# Designing a nanobody against ribosomal protein uL29

The target is large ribosomal subunit protein uL29 from Puniceicoccales.

Target sequence: MNAKEVAELSLAEIEKKIRDTRHELLELRLRKKTGQLEKSHLLKELRRDVARLETFATSKKKEAVASA

Starting nanobody, numbered sequentially along the chain: DVQLVESGGGLVQPGGSLRLSCAASGRSFSFRPMGWFRQAPGKAREFVVAITSSGRTNDAVSLEGRFTISRDNAKNTVYLQINSLRPEDTAVYYCASSPLGLDGDLSDLEYVLYWGQGTLVTVSS

The two are predicted to dock like this:
Amino acid sequence: MNAKEVAELSLAEIEKKIRDTRHELLELRLRKKTGQLEKSHLLKELRRDVARLETFATSKKKEAVASA
Amino acid sequence: DVQLVESGGGLVQPGGSLRLSCAASGRSFSFRPMGWFRQAPGKAREFVVAITSSGRTNDAVSLEGRFTISRDNAKNTVYLQINSLRPEDTAVYYCASSPLGLDGDLSDLEYVLYWGQGTLVTVSS
Repeated sequence: MNAKEVAELSLAEIEKKIRDTRHELLELRLRKKTGQLEKSHLLKELRRDVARLETFATSKKKEAVASA
Repeated sequence: DVQLVESGGGLVQPGGSLRLSCAASGRSFSFRPMGWFRQAPGKAREFVVAITSSGRTNDAVSLEGRFTISRDNAKNTVYLQINSLRPEDTAVYYCASSPLGLDGDLSDLEYVLYWGQGTLVTVSS
């Protein structure tokens, strides 16, 4: 999914994606600590994904406030 | 915790068609890229086809468009339609996914984290 497509998602959909991605990030961090994660570079990529999704959520929240 | 389960493999004649299924469980199926790889005996696992969460597809050029992927987000299922089967298509076919839903390129094995157990497709010569 690219940035243009994420911008078309509802706030609820973006927030669900953030929660699910944060959960997966926690799971992968635990695997890394126990030596069970061979692709540790994915932790960096997942942190980047969370940050980008949070930026979209903030933008959606500003839009909702402006139109109220 | 993502789990992928393939089905639909079997013995087929050259020129035939087969449809594989991959049932997915876990969070965020509708936001994950999904794909198919295959591995013939004694060879490296190779990319076949992928579909993004938005439905955009990318396939291996060497397979000449004979492999078509689709997804049904309501059923958490991805499908592989294989047409014009050839003996060189004999392999274990693996469903694959990544935790990276944003701009992830599933054709690169470095982005694949989740694999199914595989389903065997045998094309008799």

All structures and binding effects here are model predictions, and experiments might show something different.

## Step 1: T52D/L113S

This pair of replacements was predicted to impair binding severely. In the starting design, the binder's T52 in CDR2 only grazed target M1, while L113 in CDR3 packed against target L28, L37 and L42. The variant had no reliable pose. Serine is probably too small and polar to cover that leucine patch, although the new charge at 52 may also have mattered. The starting sequence remained the working design.

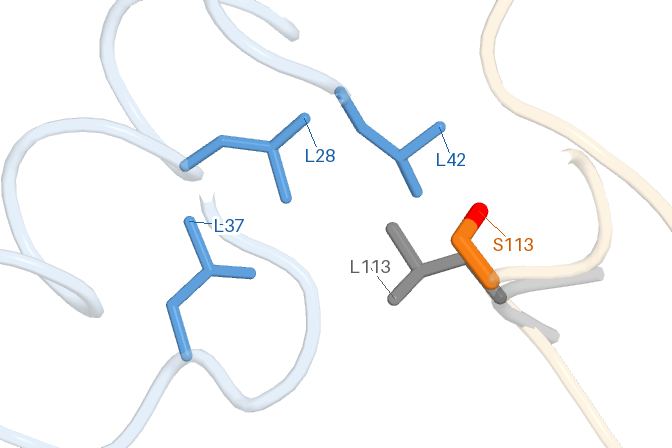
L113S beside target L28, L37 and L42, with the old side chain in gray, the new one in orange and target residues in blue. In every panel, a dashed line is a polar contact in that particular model; only those that persist from model to model count as bonds in the text.

## Step 2: D103A/Y111G

Predicted binding was essentially unchanged, and neither CDR3 replacement was kept. The binder's D103 had formed a salt bridge with target R52, whereas alanine made a backbone hydrogen bond to target D49. Position 111 only brushed target L42, as either tyrosine or glycine. Meanwhile, binder L100 traded target E45 and L46 for D20, T21 and E24, so new loop contacts may have offset the lost bridge.

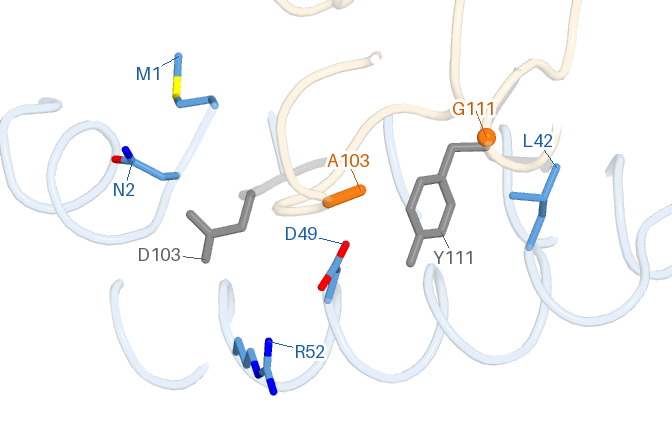
D103A and Y111G with target M1, N2, L42, D49 and R52.

## Step 3: S54R/D103S

The model predicted little difference in binding for these replacements, which were set aside. In CDR2, arginine gave up S54's hydrogen bond to target E5 but packed along E5 and reached target L9. Serine at 103 exchanged the salt bridge to target R52 for hydrogen bonding with target D49. Again, that bridge appeared dispensable.

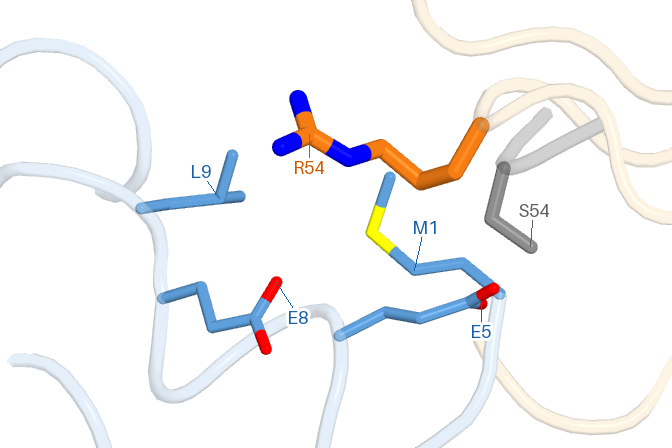
S54R with target M1, E5, E8 and L9.

## Step 4: T52S/P99T

Together these replacements were predicted to improve binding, and both entered the working design. Binder position 52 stayed marginal, skimming target E5 instead of M1. In CDR3, P99 had packed against target E24, L28 and L46, while threonine lay against L42 and L46. Its neighbor L100 left target E45 and L46, packed on D20 and T21, and made a backbone hydrogen bond to K17. Removing proline's rigid ring may have let the loop settle better, but neither replacement was tested alone.

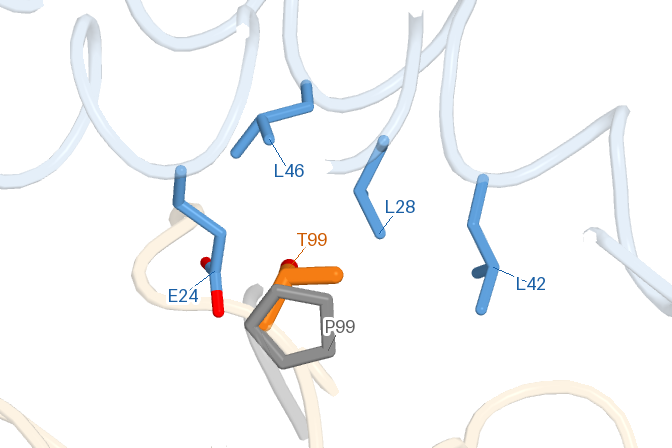
P99T with target E24, L28, L42 and L46.

## Step 5: R27F/Y111W

A large loss of binding was predicted, with no dependable pose, and the pair was dropped. The binder's R27 in CDR1 had packed and hydrogen-bonded with target H23 and formed a salt bridge with target E27. Binder Y111 had by now settled against target L42 and E45, hydrogen-bonding to the latter. Phenylalanine cannot supply arginine's polar interactions, and tryptophan is bulkier than tyrosine and lacks its hydroxyl, so either could have been responsible.

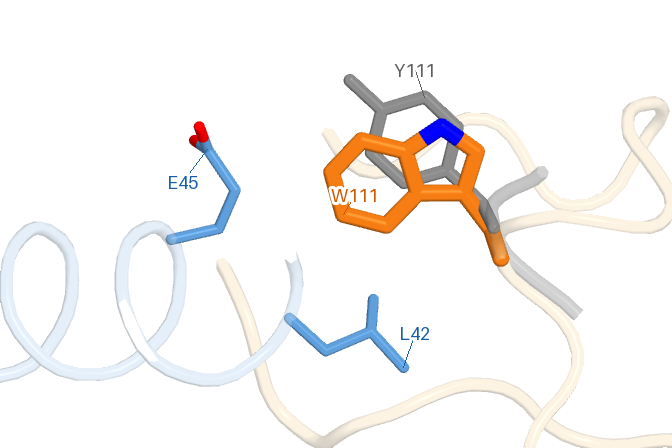
Y111W with target L42 and E45.

## Step 6: S54R/V112Y

This combination was predicted to improve binding and was carried forward. Binder R54 packed on target M1 and E5, in place of serine's contacts with E5. In CDR3, Y112 kept valine's backbone hydrogen bond to target K39, an interaction that needs no particular side chain. Binder F31 gained packing on target M1, but binder R27 and D103 lost their salt bridges. These mixed changes do not clearly explain the gain, and since S54R had a different partner and background in step 3, neither replacement can take sole credit.

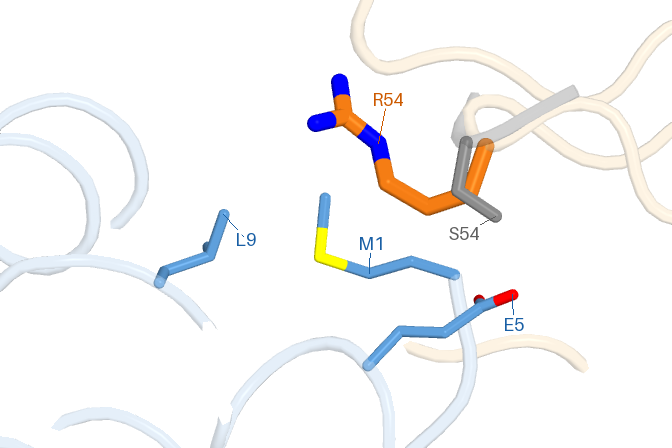
S54R with target M1, E5 and L9.

## Step 7: R32K/S98R

The two replacements were predicted to impair binding sharply and were discarded. The binder's R32 in CDR1 had formed a salt bridge with target E24, and S98 in CDR3 had made only glancing contact with target L42. No trustworthy pose emerged. Lysine might have failed to reproduce the bridge, or a long, charged arginine at 98 might have crowded the interface.

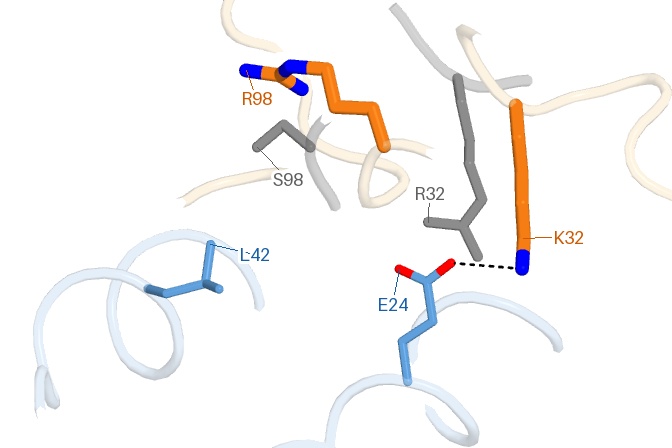
R32K and S98R with target E24 and L42.

## Step 8: S98T/L102Y

Predicted binding fell steeply, so the working design stayed as it was. The binder's L102 in CDR3 had packed against target D49 and R52, with a backbone hydrogen bond to D49, while S98 lay at the edge of target L42. Both replacements added bulk, a methyl group at 98 and an aromatic ring at 102. The model could not place the variant with confidence, leaving the cause open.

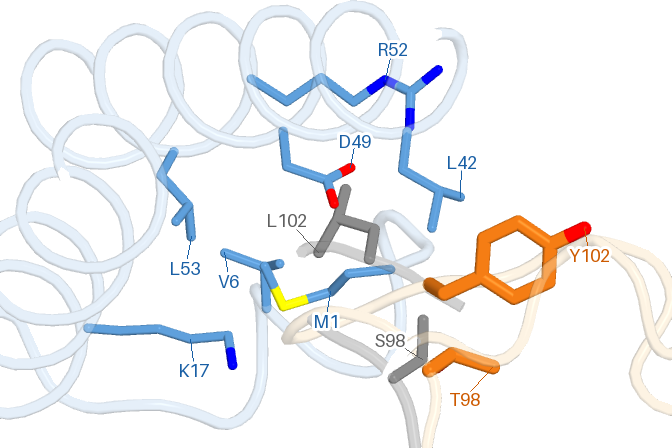
L102Y and S98T with target M1, V6, K17, L42, D49, R52 and L53.

## Step 9: R32L

On its own, R32L was predicted to impair binding greatly, and it was rejected. Leucine has neither the charge nor the hydrogen-bond donors that binder R32 offered target E24, and no convincing pose remained. This suggested that the salt bridge was an anchor for the interface.

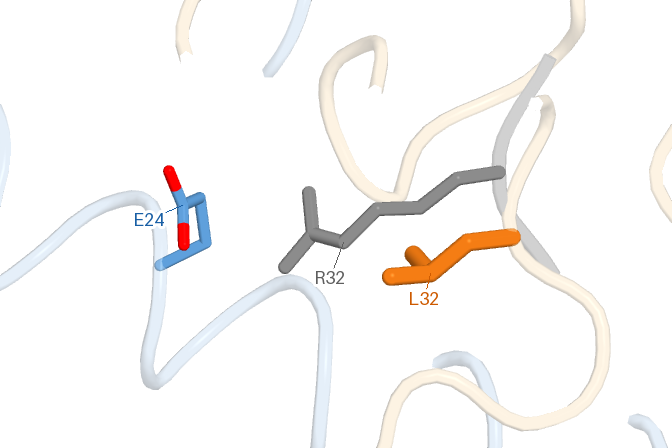
R32L with target E24.

## Step 10: R54G/L102S

Shortening these side chains was predicted to impair binding heavily, and neither change was retained. Binder G54 scarcely reached target M1 and E5, where arginine had packed. Binder S102 lost leucine's packing on target D49 and R52 and the backbone bond to D49, leaving only faint contact with M1 and D49. Binder F31 also came off target K17. Lost surface coverage was the likely cause, though the share of each replacement was unknown.

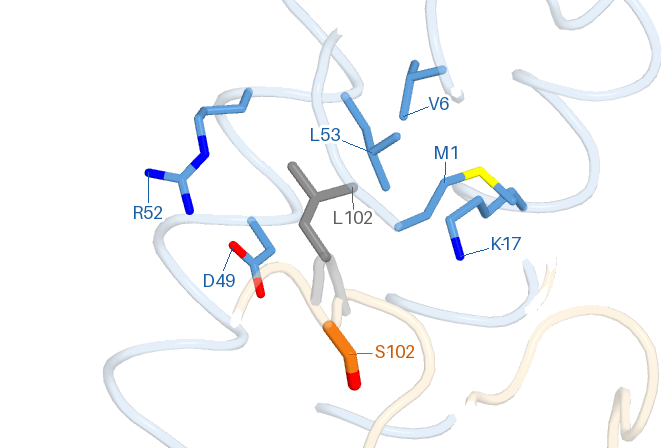
L102S with target M1, V6, K17, D49, R52 and L53.

## Step 11: L102Y

Tyrosine alone at binder position 102 was predicted to impair binding drastically and was not adopted. Where leucine had rested against target D49 and R52, the variant gave no reliable pose. L102Y was therefore enough to account for step 8, leaving the effect of S98T unknown. Together with the serine variant, this suggested a site suited to a medium-sized aliphatic side chain.

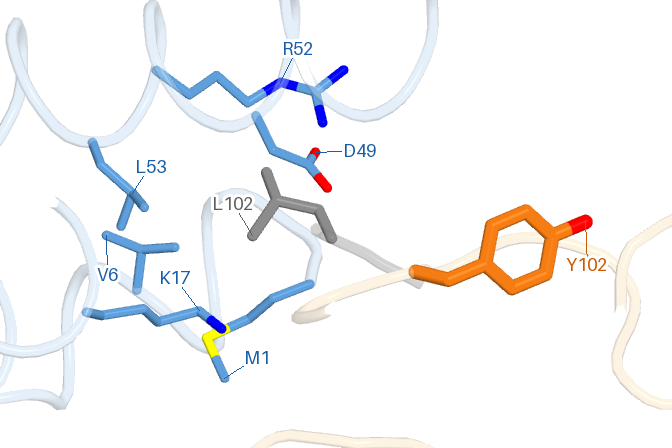
L102Y with target M1, V6, K17, D49, R52 and L53.

## Step 12: R32K

Although it preserved the charge, R32K was predicted to impair binding severely, so arginine stayed. The binder's lysine made no persistent contact with the target, and the bridge to target E24 was gone. Arginine's longer reach and flat guanidinium group, which can engage both oxygens of a carboxylate, probably mattered here. This replacement could also account for step 7 without S98R.

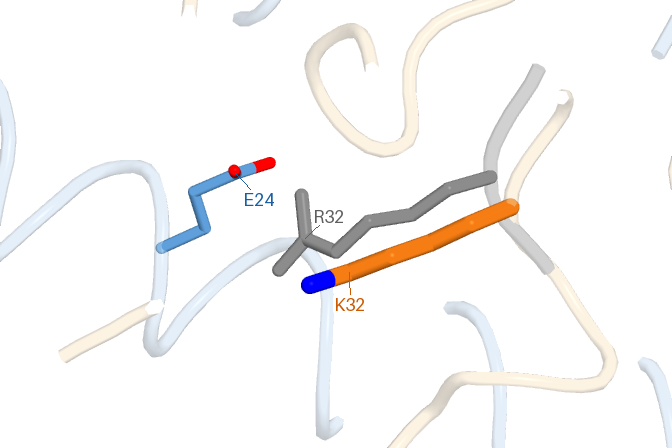
R32K with target E24.

## Step 13: P33D

P33D was predicted to improve binding greatly and joined the working design. The binder's proline in CDR1 had made no lasting target contact, whereas aspartate hydrogen-bonded to the backbone of target M1. That residue begins the modelled chain, so its free amino group could plausibly attract a carboxylate. Binder S52 also gained a hydrogen bond to target E5, while binder R54 and L102 gained packing on target L9 and M1, respectively. These gains apparently outweighed losses that included binder F31's packing on M1.

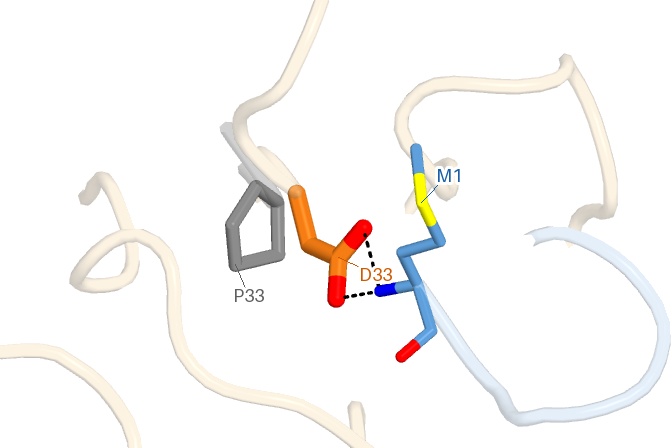
P33D with target M1.

## Step 14: Y112N/Y114L

Replacing both CDR3 tyrosines was predicted to impair binding badly, and the variant, which lacked a credible pose, was abandoned. Binder Y112 had bonded through its backbone to target K39, and Y114 had hydrogen-bonded to target E24. Asparagine could in principle keep the backbone bond, but leucine has no hydroxyl to offer E24. That made Y114L the more obvious suspect, without excluding an effect of Y112N on the loop's shape.

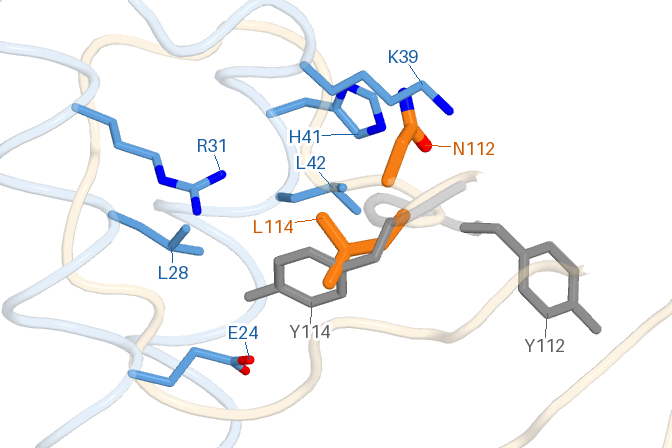
Y114L and Y112N, laid onto the earlier design's pose, with target E24, L28, R31, K39, H41 and L42.

## Step 15: D33N

This replacement was predicted to impair binding, though less than the previous pair, and aspartate was retained. Binder N33 lost the hydrogen bond to the backbone of target M1 and only skimmed that residue. The contacts that binder S52, R54 and L102 had gained in step 13 disappeared, while binder D103 picked up bonds to the backbone of target M1 and N2. Because asparagine is nearly the same shape as aspartate, the negative charge probably contributed to the benefit of P33D beyond simply removing proline.

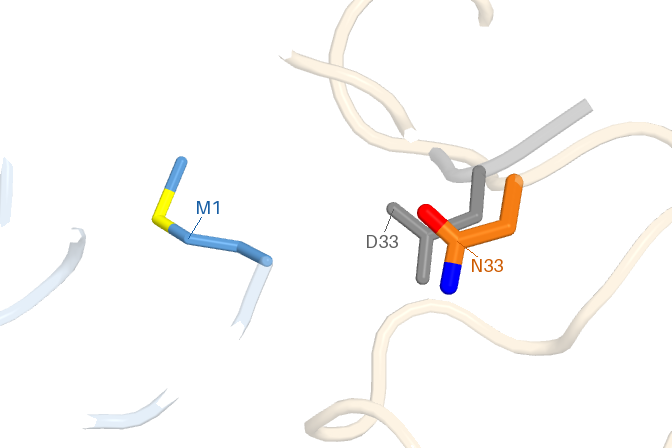
D33N with target M1.

## Step 16: F31D/D103W

The prediction for this pair was much weaker binding, and it was not kept. The binder's F31 in CDR1 had packed on target K16 and K17. Aspartate formed a salt bridge with K16 but sat close to the like charge of target D20. Binder W103 packed on target M1, N2, V6 and R52, giving up aspartate's bonds to the backbone of M1 and A3 and its restored bridge to R52. Repulsion and lost packing at 31, or bulk at 103, could each have outweighed the new contacts.

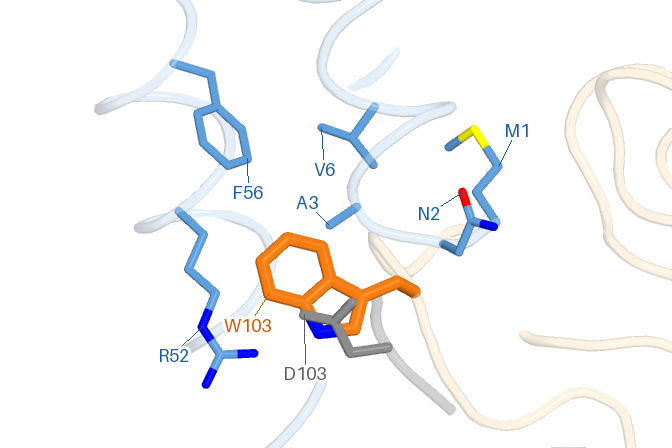
D103W with target M1, N2, A3, V6, R52 and F56.

## The final design

The best design was the one from step 13, carrying P33D/T52S/S54R/P99T/V112Y. It had a confidently modelled interface and was predicted to bind far better than the starting nanobody.

Final sequence: DVQLVESGGGLVQPGGSLRLSCAASGRSFSFRDMGWFRQAPGKAREFVVAISSRGRTNDAVSLEGRFTISRDNAKNTVYLQINSLRPEDTAVYYCASSTLGLDGDLSDLEYYLYWGQGTLVTVSS

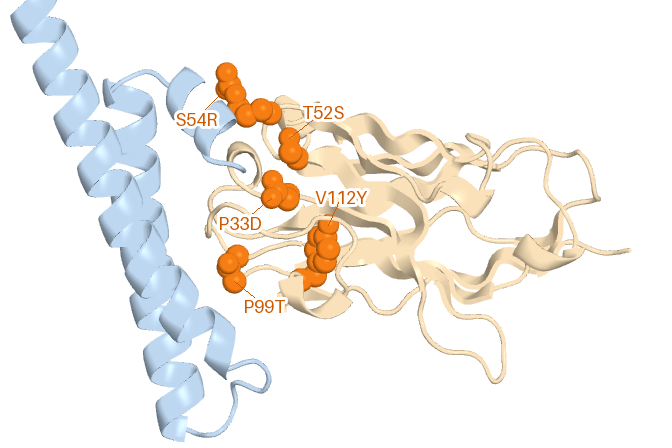
The final complex, with the target in pale blue, the binder in pale orange and side chains that differ from the start as orange spheres.

## What this target wants from a binder

The predictions most clearly favored three binder residues, each tested by single replacements: arginine at 32 for target E24, aspartate at 33 for the backbone of target M1, and leucine at 102 against target M1, V6, D49, R52 and L53. They argued against lysine or leucine at 32, asparagine or proline at 33, and tyrosine at 102.

Evidence from paired replacements was less direct. It favored keeping binder L113 on the target's L28, L37 and L42 patch, Y114 as another hydrogen-bond partner for target E24, F31 along target K16 and K17, and R27 beside target H23. The pairs T52S/P99T and S54R/V112Y were each favored as a unit. Binder position 103 accepted alanine or serine in early variants, while tryptophan appeared only in an unfavorable pair.

Overall, the predictions favored precisely fitted charged groups supported by hydrophobic packing. They cautioned against shrinking the packing leucines, placing an acid near target D20, or assuming that a side chain of the same charge would do the same job.